The target is tRNA pseudouridine synthase A from Shouchella clausii, an enzyme that converts uridine to pseudouridine in tRNA. Our binder, a nanobody, is modelled against a site of strands and neighbouring loops, where aromatic side chains lie among charged ones.

Target sequence: MSRMACKLSYDGTAFAGYQVQPGKRTVQSEVERALQEIHKGARVPVVASGRTDAGVHACGQVLHFDTELTIAPERWVSALNTHLPDDIVVTNAAMVEPDFHARYGAQAKEYRYYIQCGPFENVFRRHFAVHIKQALDVPAMQTAAKHLLGTHDFSAFCAANTTVTDKVRTITHVAVQPSEEGLLISIRGTGFLYNMVRIIVGTLLEIGTGKRVASEMKVILAGKSRNLAGKTAPAHGLCLYEVDYGQPLFVNETPGQVSMN

Starting nanobody: QVQLVESGGGVVQPGRSLRLSCAASGFTLFIDRMGWYRQAPGKQRELVASIYVTTGDTNYADSVKGRFTISRDNSKNTMYLQMNSLKPEDTAVYYCATKVFDPRRWINYKHWGQGTQVTVSS

A model of the two together, with the target as the first chain:
């Protein structure tokens, strides 16, 4: 029995989220179905670093599973992709120590939120970037975002329907930066509350459009009430970009694997 | 594809300094983050320092904070690691790495350099 780790990219548009739900198409159910086919009908459960909500994308989701099959890591990539639908891709695989855990071993996650700006939406990006017609005050958003750095009670940025009582989390990197299509918001932290990134982005957008001043971010944090924060930003702008385990999982897979022509 | 060329390694006495360089060439448009990793004999490769290409934000391992400085010259696609107050524990092969985001496939991956040896000994 060996433990395998895999890195996934997926278009979340047609999924009811990552986590298996009865009667719903989910990322987990498709991956487990592919593994079951590879294992000749035997069930192989997967554990992911974290769930993504309905419509949320991933560029670097990490999962693990245990297997008796002696398949080389690069062969796992092609085997899984043969059995997966078009909206999920495995990009890397590695054999990991038996005590590796995709969820509990994760030290940080980075999310990216994509915004397209200007008078006209790029329709080819409509599922992956939120269109904002109004001019955005990027310096005000950058000033506001800096207040999020560090360890805080993030109760204001948590959806009300949660069983988690400890709302203290740490954000280690936040950036609001111009991009080719408009704006990219990057948030990295040690752990995230339900809808946390999307509520933060929604609040930043209200600051960017002038509905709030930048200093209000600090007041909202201190107020610790969801009602103080902005509207939850749409799911389709959000992508789980990276999960960090303190050491690279996929070190031996770099040489010449992808051409950037 | 991206090509990484490291230089500046060598043998030095404790307390001295070295400056590592990493020049990135080839198709560099999508480099998102650059960094230095190191691997001592019998140990796993570990992050030393990283820098976000677009913001310049940096991150350092606790063992090197205050002694090492990562920097980048955007005009040359060159990254540097200034290593001051070197200790025997800093002895390792140092690898330049880049994180690339391919927006056409929506995937990310790393490119690694060949590594350069740094030896700190009396």

All structures and binding changes here are computed by a model, not measured. Numbering runs sequentially along each chain, without an antibody scheme. Substitutions are always in the binder, and each variant is compared with the baseline, the best design so far.

Is D57Q+V100L+D102L harmful or helpful? In CDR2, Asp57 rests against target His173 and hydrogen-bonds to it, while CDR3's Val100 and Asp102 make no lasting contact.

Prediction: Harmful, apparently, so the starting design stays. The variant cannot be placed reliably on the target, which leaves the cause open.

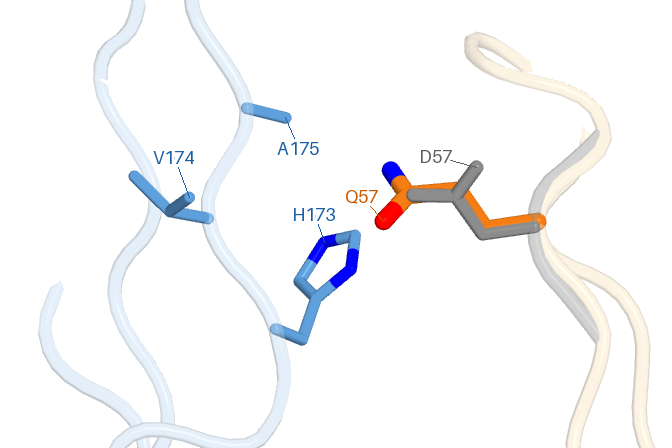
D57Q overlaid on the baseline pose, with the old side chain gray, the new one orange, and target His173, Val174 and Ala175 blue. In every panel, a dashed line is a polar contact in that particular model; the text follows the consensus of the predictions, so the two can differ.

Were the binder to carry T54S+K99L, how would it fare? Thr54 in CDR2 hydrogen-bonds to target Gln177. Lys99 in CDR3 lies against target Tyr241 and Glu242, forming a salt bridge with the latter.

Prediction: Likely far better, and this becomes the baseline. Ser54 keeps the hydrogen bond, and Leu99 keeps the packing without the salt bridge. The binder shifts: framework Tyr37 now bonds to target Asp244, while Asp57 loses its bond to target His173. Leucine may be cheaper to bury beside an aromatic ring than charged lysine, though neither substitution is tested alone.

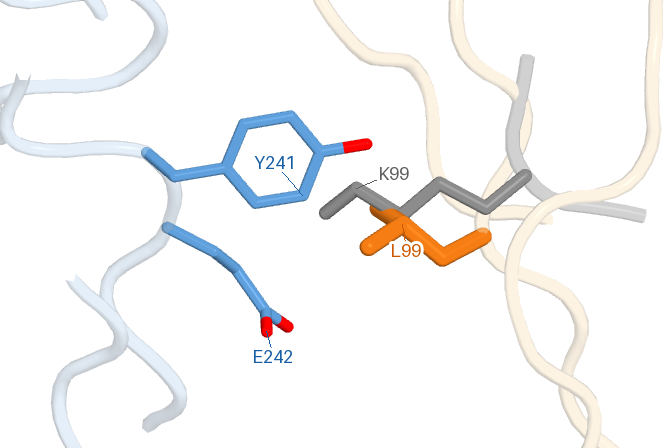
K99L beside target Tyr241 and Glu242.

How does F101L+N108Q+Y109F, all in CDR3, affect the favourability of binding? Phe101 leans on target Tyr241, Asn108 hydrogen-bonds to target Lys7 and the Tyr241 backbone, and Tyr109 meets target Glu253 and Pro255.

Prediction: It goes down sharply, and no dependable pose emerges. Losing the ring at 101 or lengthening the amide at 108 could spoil a close fit.

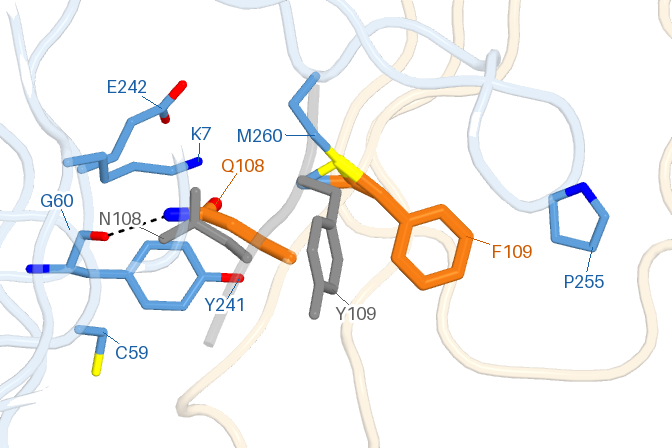
N108Q+Y109F with target Lys7, Tyr241 and Pro255.

How would you describe the impact of D32V+W106F+N108Y? CDR1's Asp32 forms a salt bridge with target Arg112 and a hydrogen bond with Tyr241. CDR3's Trp106 nestles against target Cys59, Tyr114 and Arg125, and Asn108 links target Lys7 and Tyr241.

Prediction: Strongly negative, most likely, with no trustworthy placement. Valine cannot pair with a charge, phenylalanine covers less than tryptophan, and tyrosine is much bulkier than asparagine, so any could contribute.

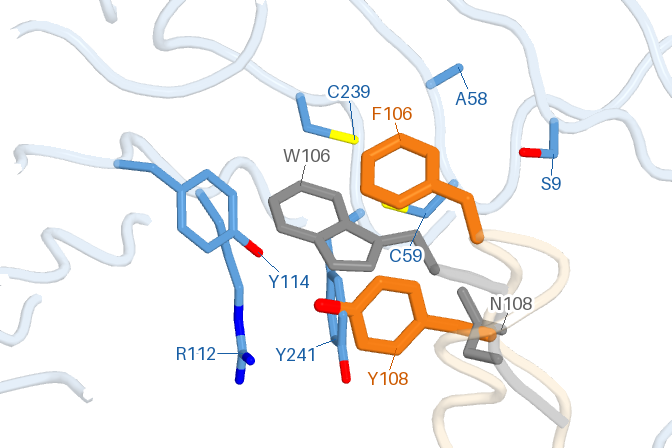
W106F+N108Y overlaid on the baseline pose, near target Cys59, Tyr114 and Tyr241.

True or false: would L29V+F30P+K110Y outperform the baseline? In CDR1, Leu29 touches target Pro255 and Phe30 has no regular partner. CDR3's Lys110 forms salt bridges with target Glu242 and Asp244, and its backbone bonds to Glu253.

Prediction: False, the two would roughly tie, and the baseline stays. Neither Val29 nor Pro30 holds a contact, and Tyr110 hydrogen-bonds to target Glu242. The pose shifts, letting framework Gln44 bond to target Gln247, so gains may offset losses.

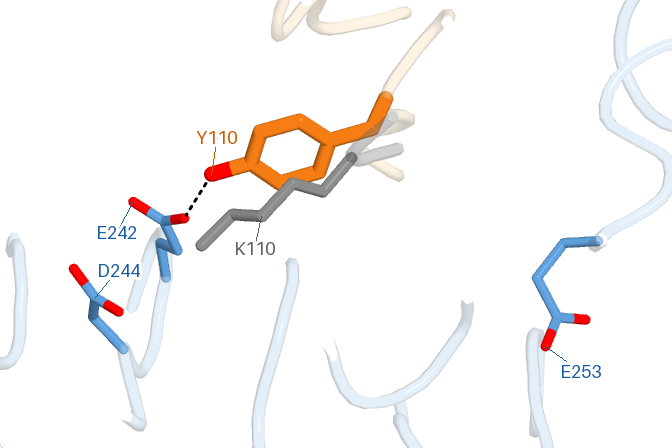
K110Y with target Glu242, Asp244 and Glu253.

Is L99Y+F101L+Y109K harmful or helpful? Leu99 sits against target Tyr241 and Glu242, Phe101 against the same Tyr241, and Tyr109 against target Glu253 and Pro255.

Prediction: Very harmful, apparently, and the pose is uncertain. Enlarging one neighbour of target Tyr241 while shrinking another may disrupt the packing, though the lysine could also matter.

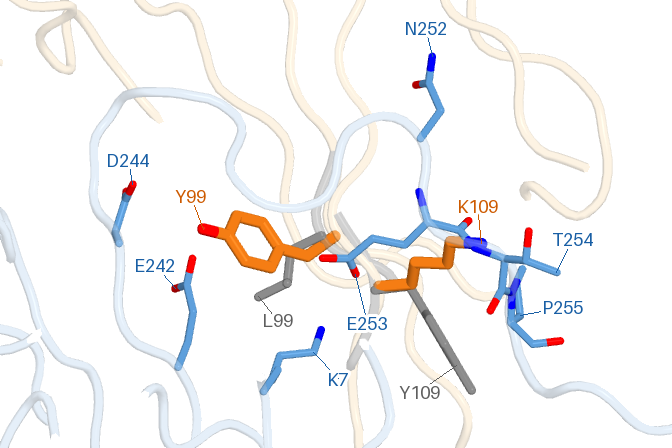
L99Y+Y109K overlaid on the baseline pose, near target Glu242, Glu253 and Pro255.

How would a binder carrying F30P+T55Q+L99I fare? Phe30 has no stable contact, CDR2's Thr55 touches target Gln177, and Leu99 rests on target Tyr241 and Glu242.

Prediction: Likely better, and all three substitutions enter the baseline. Pro30 remains unengaged, Gln55 hydrogen-bonds to target Gln177, and Ile99 keeps leucine's partners. Elsewhere, Trp106 gains contact with target Cys239, and Lys110 bonds to the backbone of target Val243. Glutamine's reach or a snugger CDR3 may explain the gain.

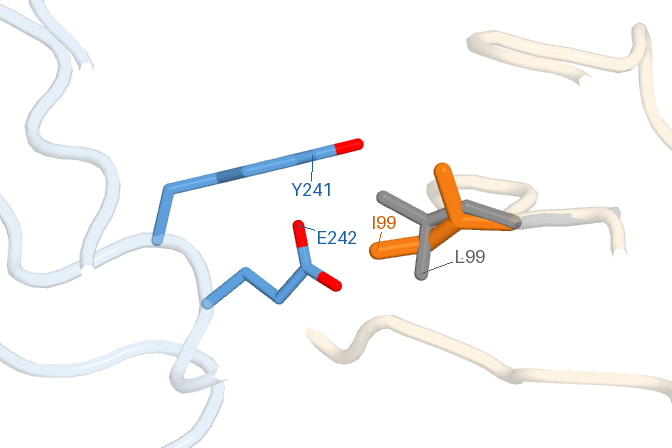
L99I beside target Tyr241 and Glu242.

How is the favourability of binding affected by R33S+D57L? CDR1's Arg33 forms salt bridges with target Glu110 and Glu242, despite the target's positive Arg188 nearby. Asp57 lies against target His173.

Prediction: It falls steeply, leaving no credible pose. Serine can neither span nor neutralise those glutamates, a plausible cause, although leucine's share is unknown.

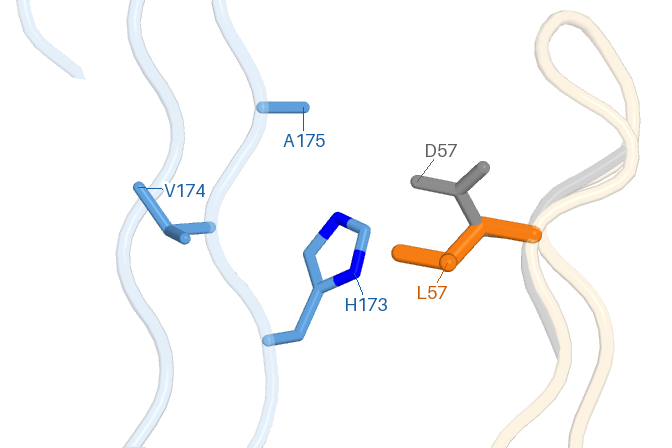
D57L overlaid on the baseline pose, near target His173, Val174 and Ala175.

What impact would you expect from Y52F+F101Y+I107V? CDR2's Tyr52 hydrogen-bonds to target Glu110 and presses against it and His173. Phe101 contacts target Cys59 and Tyr241, and CDR3's Ile107 contacts target Thr91.

Prediction: Strongly negative, most likely. Phe52 retains only target His173 and Tyr101 only target Tyr241, while Val107 still reaches Thr91. Gln55 also loses its hydrogen bond. Hydroxyl placement may be the issue, with one taken from a carboxylate partner and another added at a packing position.

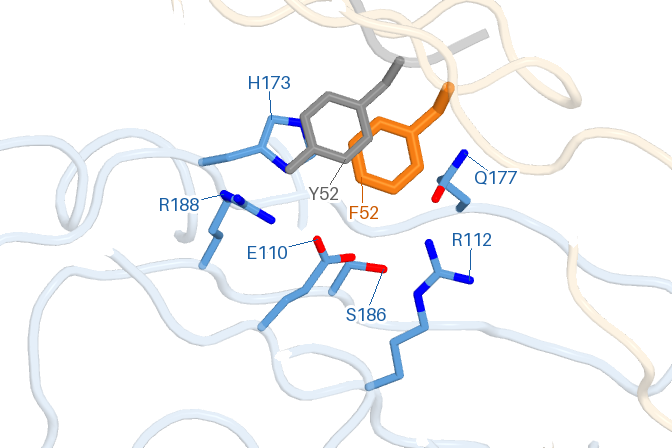
Y52F with target Glu110, Arg112 and His173.

True or false: would D57A+K110Y beat the baseline? Asp57 touches target His173. Lys110 pairs with target Glu242 and hydrogen-bonds to target Val243 and Glu253.

Prediction: False, it would underperform. Ala57 only grazes target His173, while Tyr110 keeps just Glu242, through packing and a hydrogen bond. Since K110Y appeared earlier in a tie, the cost may come from alanine, or from contacts lysine makes in this newer baseline.

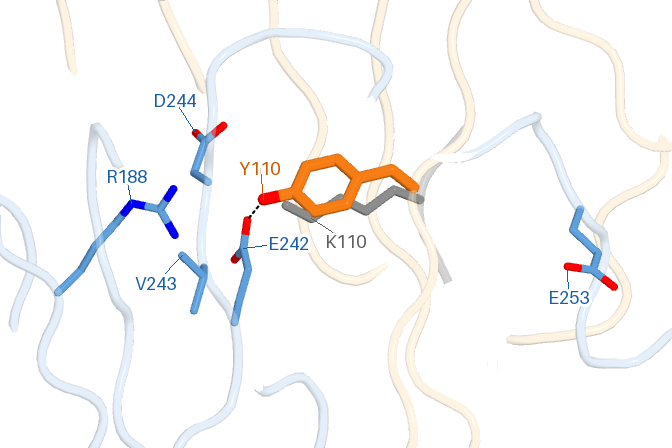
K110Y with target Glu242, Val243 and Glu253.

Is D32Q+R105L harmful or helpful? Asp32 pairs with target Arg112 and bonds to Tyr241, whereas CDR3's Arg105 merely brushes target Ser9.

Prediction: Very harmful, apparently. Gln32 makes only a hydrogen bond to target Arg112, Leu105 has no lasting partner, and Trp106 loses target Arg125. A neutral amide is probably a poor replacement for a carboxylate facing arginine.

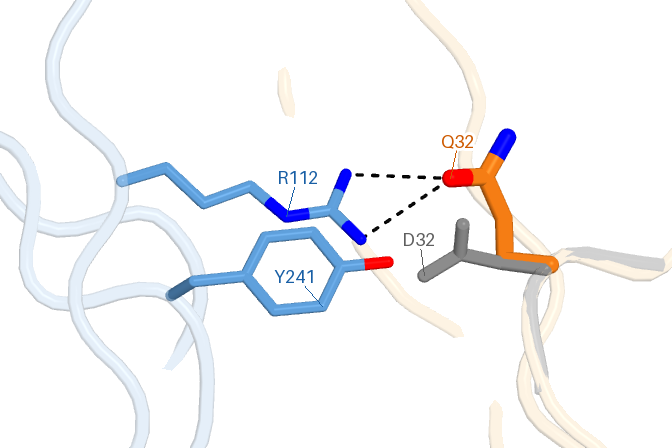
D32Q beside target Arg112 and Tyr241.

Were the binder to carry I99T+Y109E, how would it fare? Ile99 lies against target Tyr241 and Glu242, and Tyr109 against target Glu253.

Prediction: Likely far worse. Thr99 scarcely reaches target Tyr241, Glu109 just skims target Gln257, and framework Tyr37 leaves target Asp244 and Gly246. Threonine may be too small and polar, and the target's acidic residues may repel glutamate.

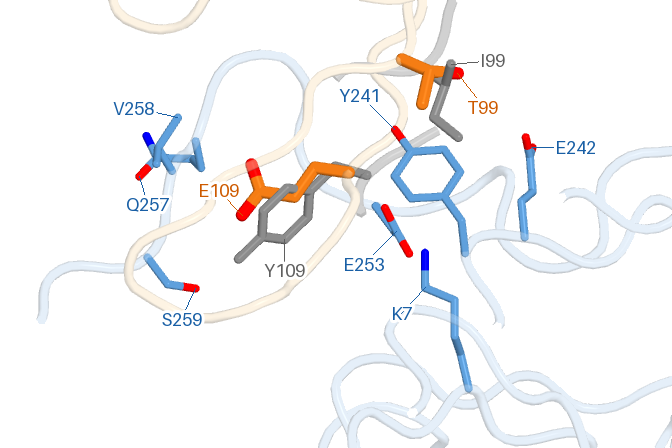
I99T+Y109E with target Tyr241, Glu242, Glu253 and Gln257.

What does I107T+N108F do to the favourability of binding? Ile107 rests on target Thr91, and Asn108 hydrogen-bonds to target Lys7 and the Tyr241 backbone.

Prediction: It drops greatly, with no reliable pose to inspect. Phenylalanine cannot make asparagine's side-chain hydrogen bonds, and threonine offers less nonpolar surface, so either may hurt.

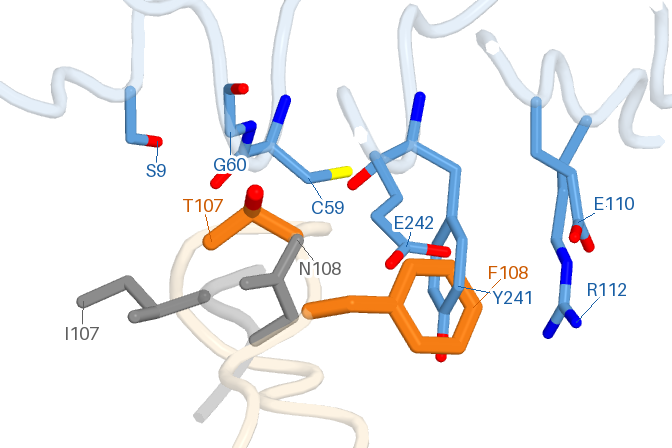
I107T+N108F overlaid on the baseline pose, near target Ser9, Cys59 and Tyr241.

How would you describe the impact of Y52H+I99Y+W106L? Tyr52 engages target Glu110 and His173, and Ile99 target Tyr241 and Glu242. Trp106 sits among target Cys59, Tyr114, Arg125, Phe128 and Cys239, its backbone bonded to Ser9.

Prediction: Strongly negative, most likely, and the placement is unresolved. Leucine probably underfills tryptophan's space, while histidine may fall short of target Glu110 and tyrosine may crowd position 99.

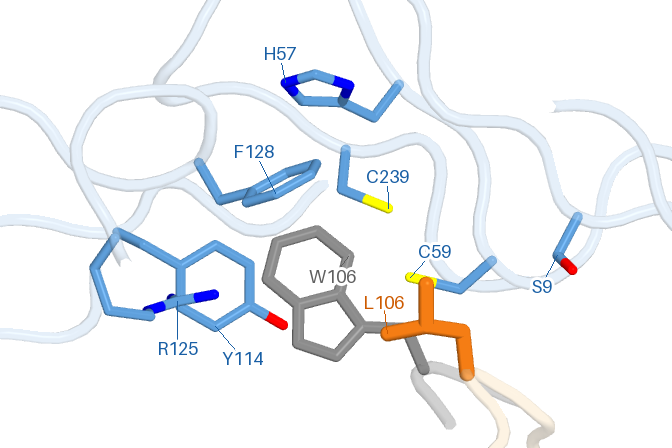
W106L among target Cys59, Tyr114, Arg125, Phe128 and Cys239.

True or false: would Y52F+D57W+I99V outperform the baseline? Tyr52 bonds to target Glu110 and shares target His173 with Asp57, while Ile99 meets target Tyr241 and Glu242.

Prediction: False, it would fall far short, without a convincing pose. The missing hydroxyl, added bulk at 57 and shorter side chain at 99 are all possible causes.

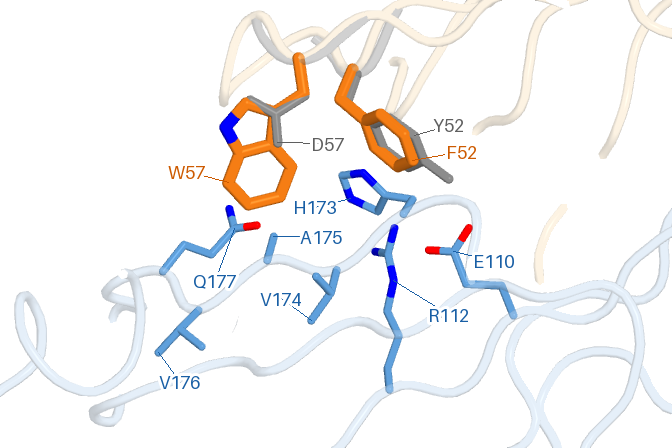
Y52F+D57W overlaid on the baseline pose, near target Glu110, His173 and Gln177.

The best design overall carries F30P+T54S+T55Q+K99I relative to the start. It is predicted to bind far better, with a confidently modelled interface.

Its sequence: QVQLVESGGGVVQPGRSLRLSCAASGFTLPIDRMGWYRQAPGKQRELVASIYVSQGDTNYADSVKGRFTISRDNSKNTMYLQMNSLKPEDTAVYYCATIVFDPRRWINYKHWGQGTQVTVSS

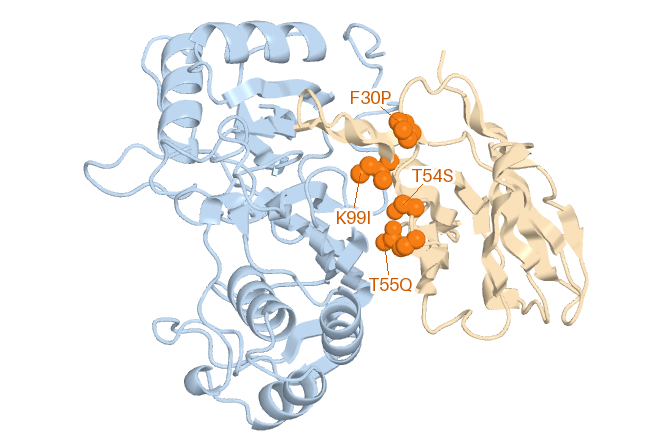
The whole final complex, with the target pale blue, the binder pale orange and side chains that differ from the start as orange spheres.

So what does this target want from a binder? Because substitutions come in groups, each preference is an inference. In CDR3, the predictions favour isoleucine or leucine at 99 and phenylalanine at 101 against target Tyr241, tryptophan at 106 in the patch around target Tyr114, and a compact asparagine at 108 between target Lys7 and Tyr241. The binder's Ile107 and Tyr109 add packing, while the case for Lys110 is less clear.

Around that core, they favour matched polar partners: Asp32 for target Arg112, Arg33 for target Glu110 and Glu242, the Tyr52 hydroxyl for that same Glu110, and Ser54 and Gln55 for target Gln177. Binder position 30 tolerates proline. The predictions disfavour variants that remove the charges at 32, 33 or 57, replace the aromatics at 52, 101, 106 or 109, enlarge 108, or put a charged, smaller or aromatic side chain at 99.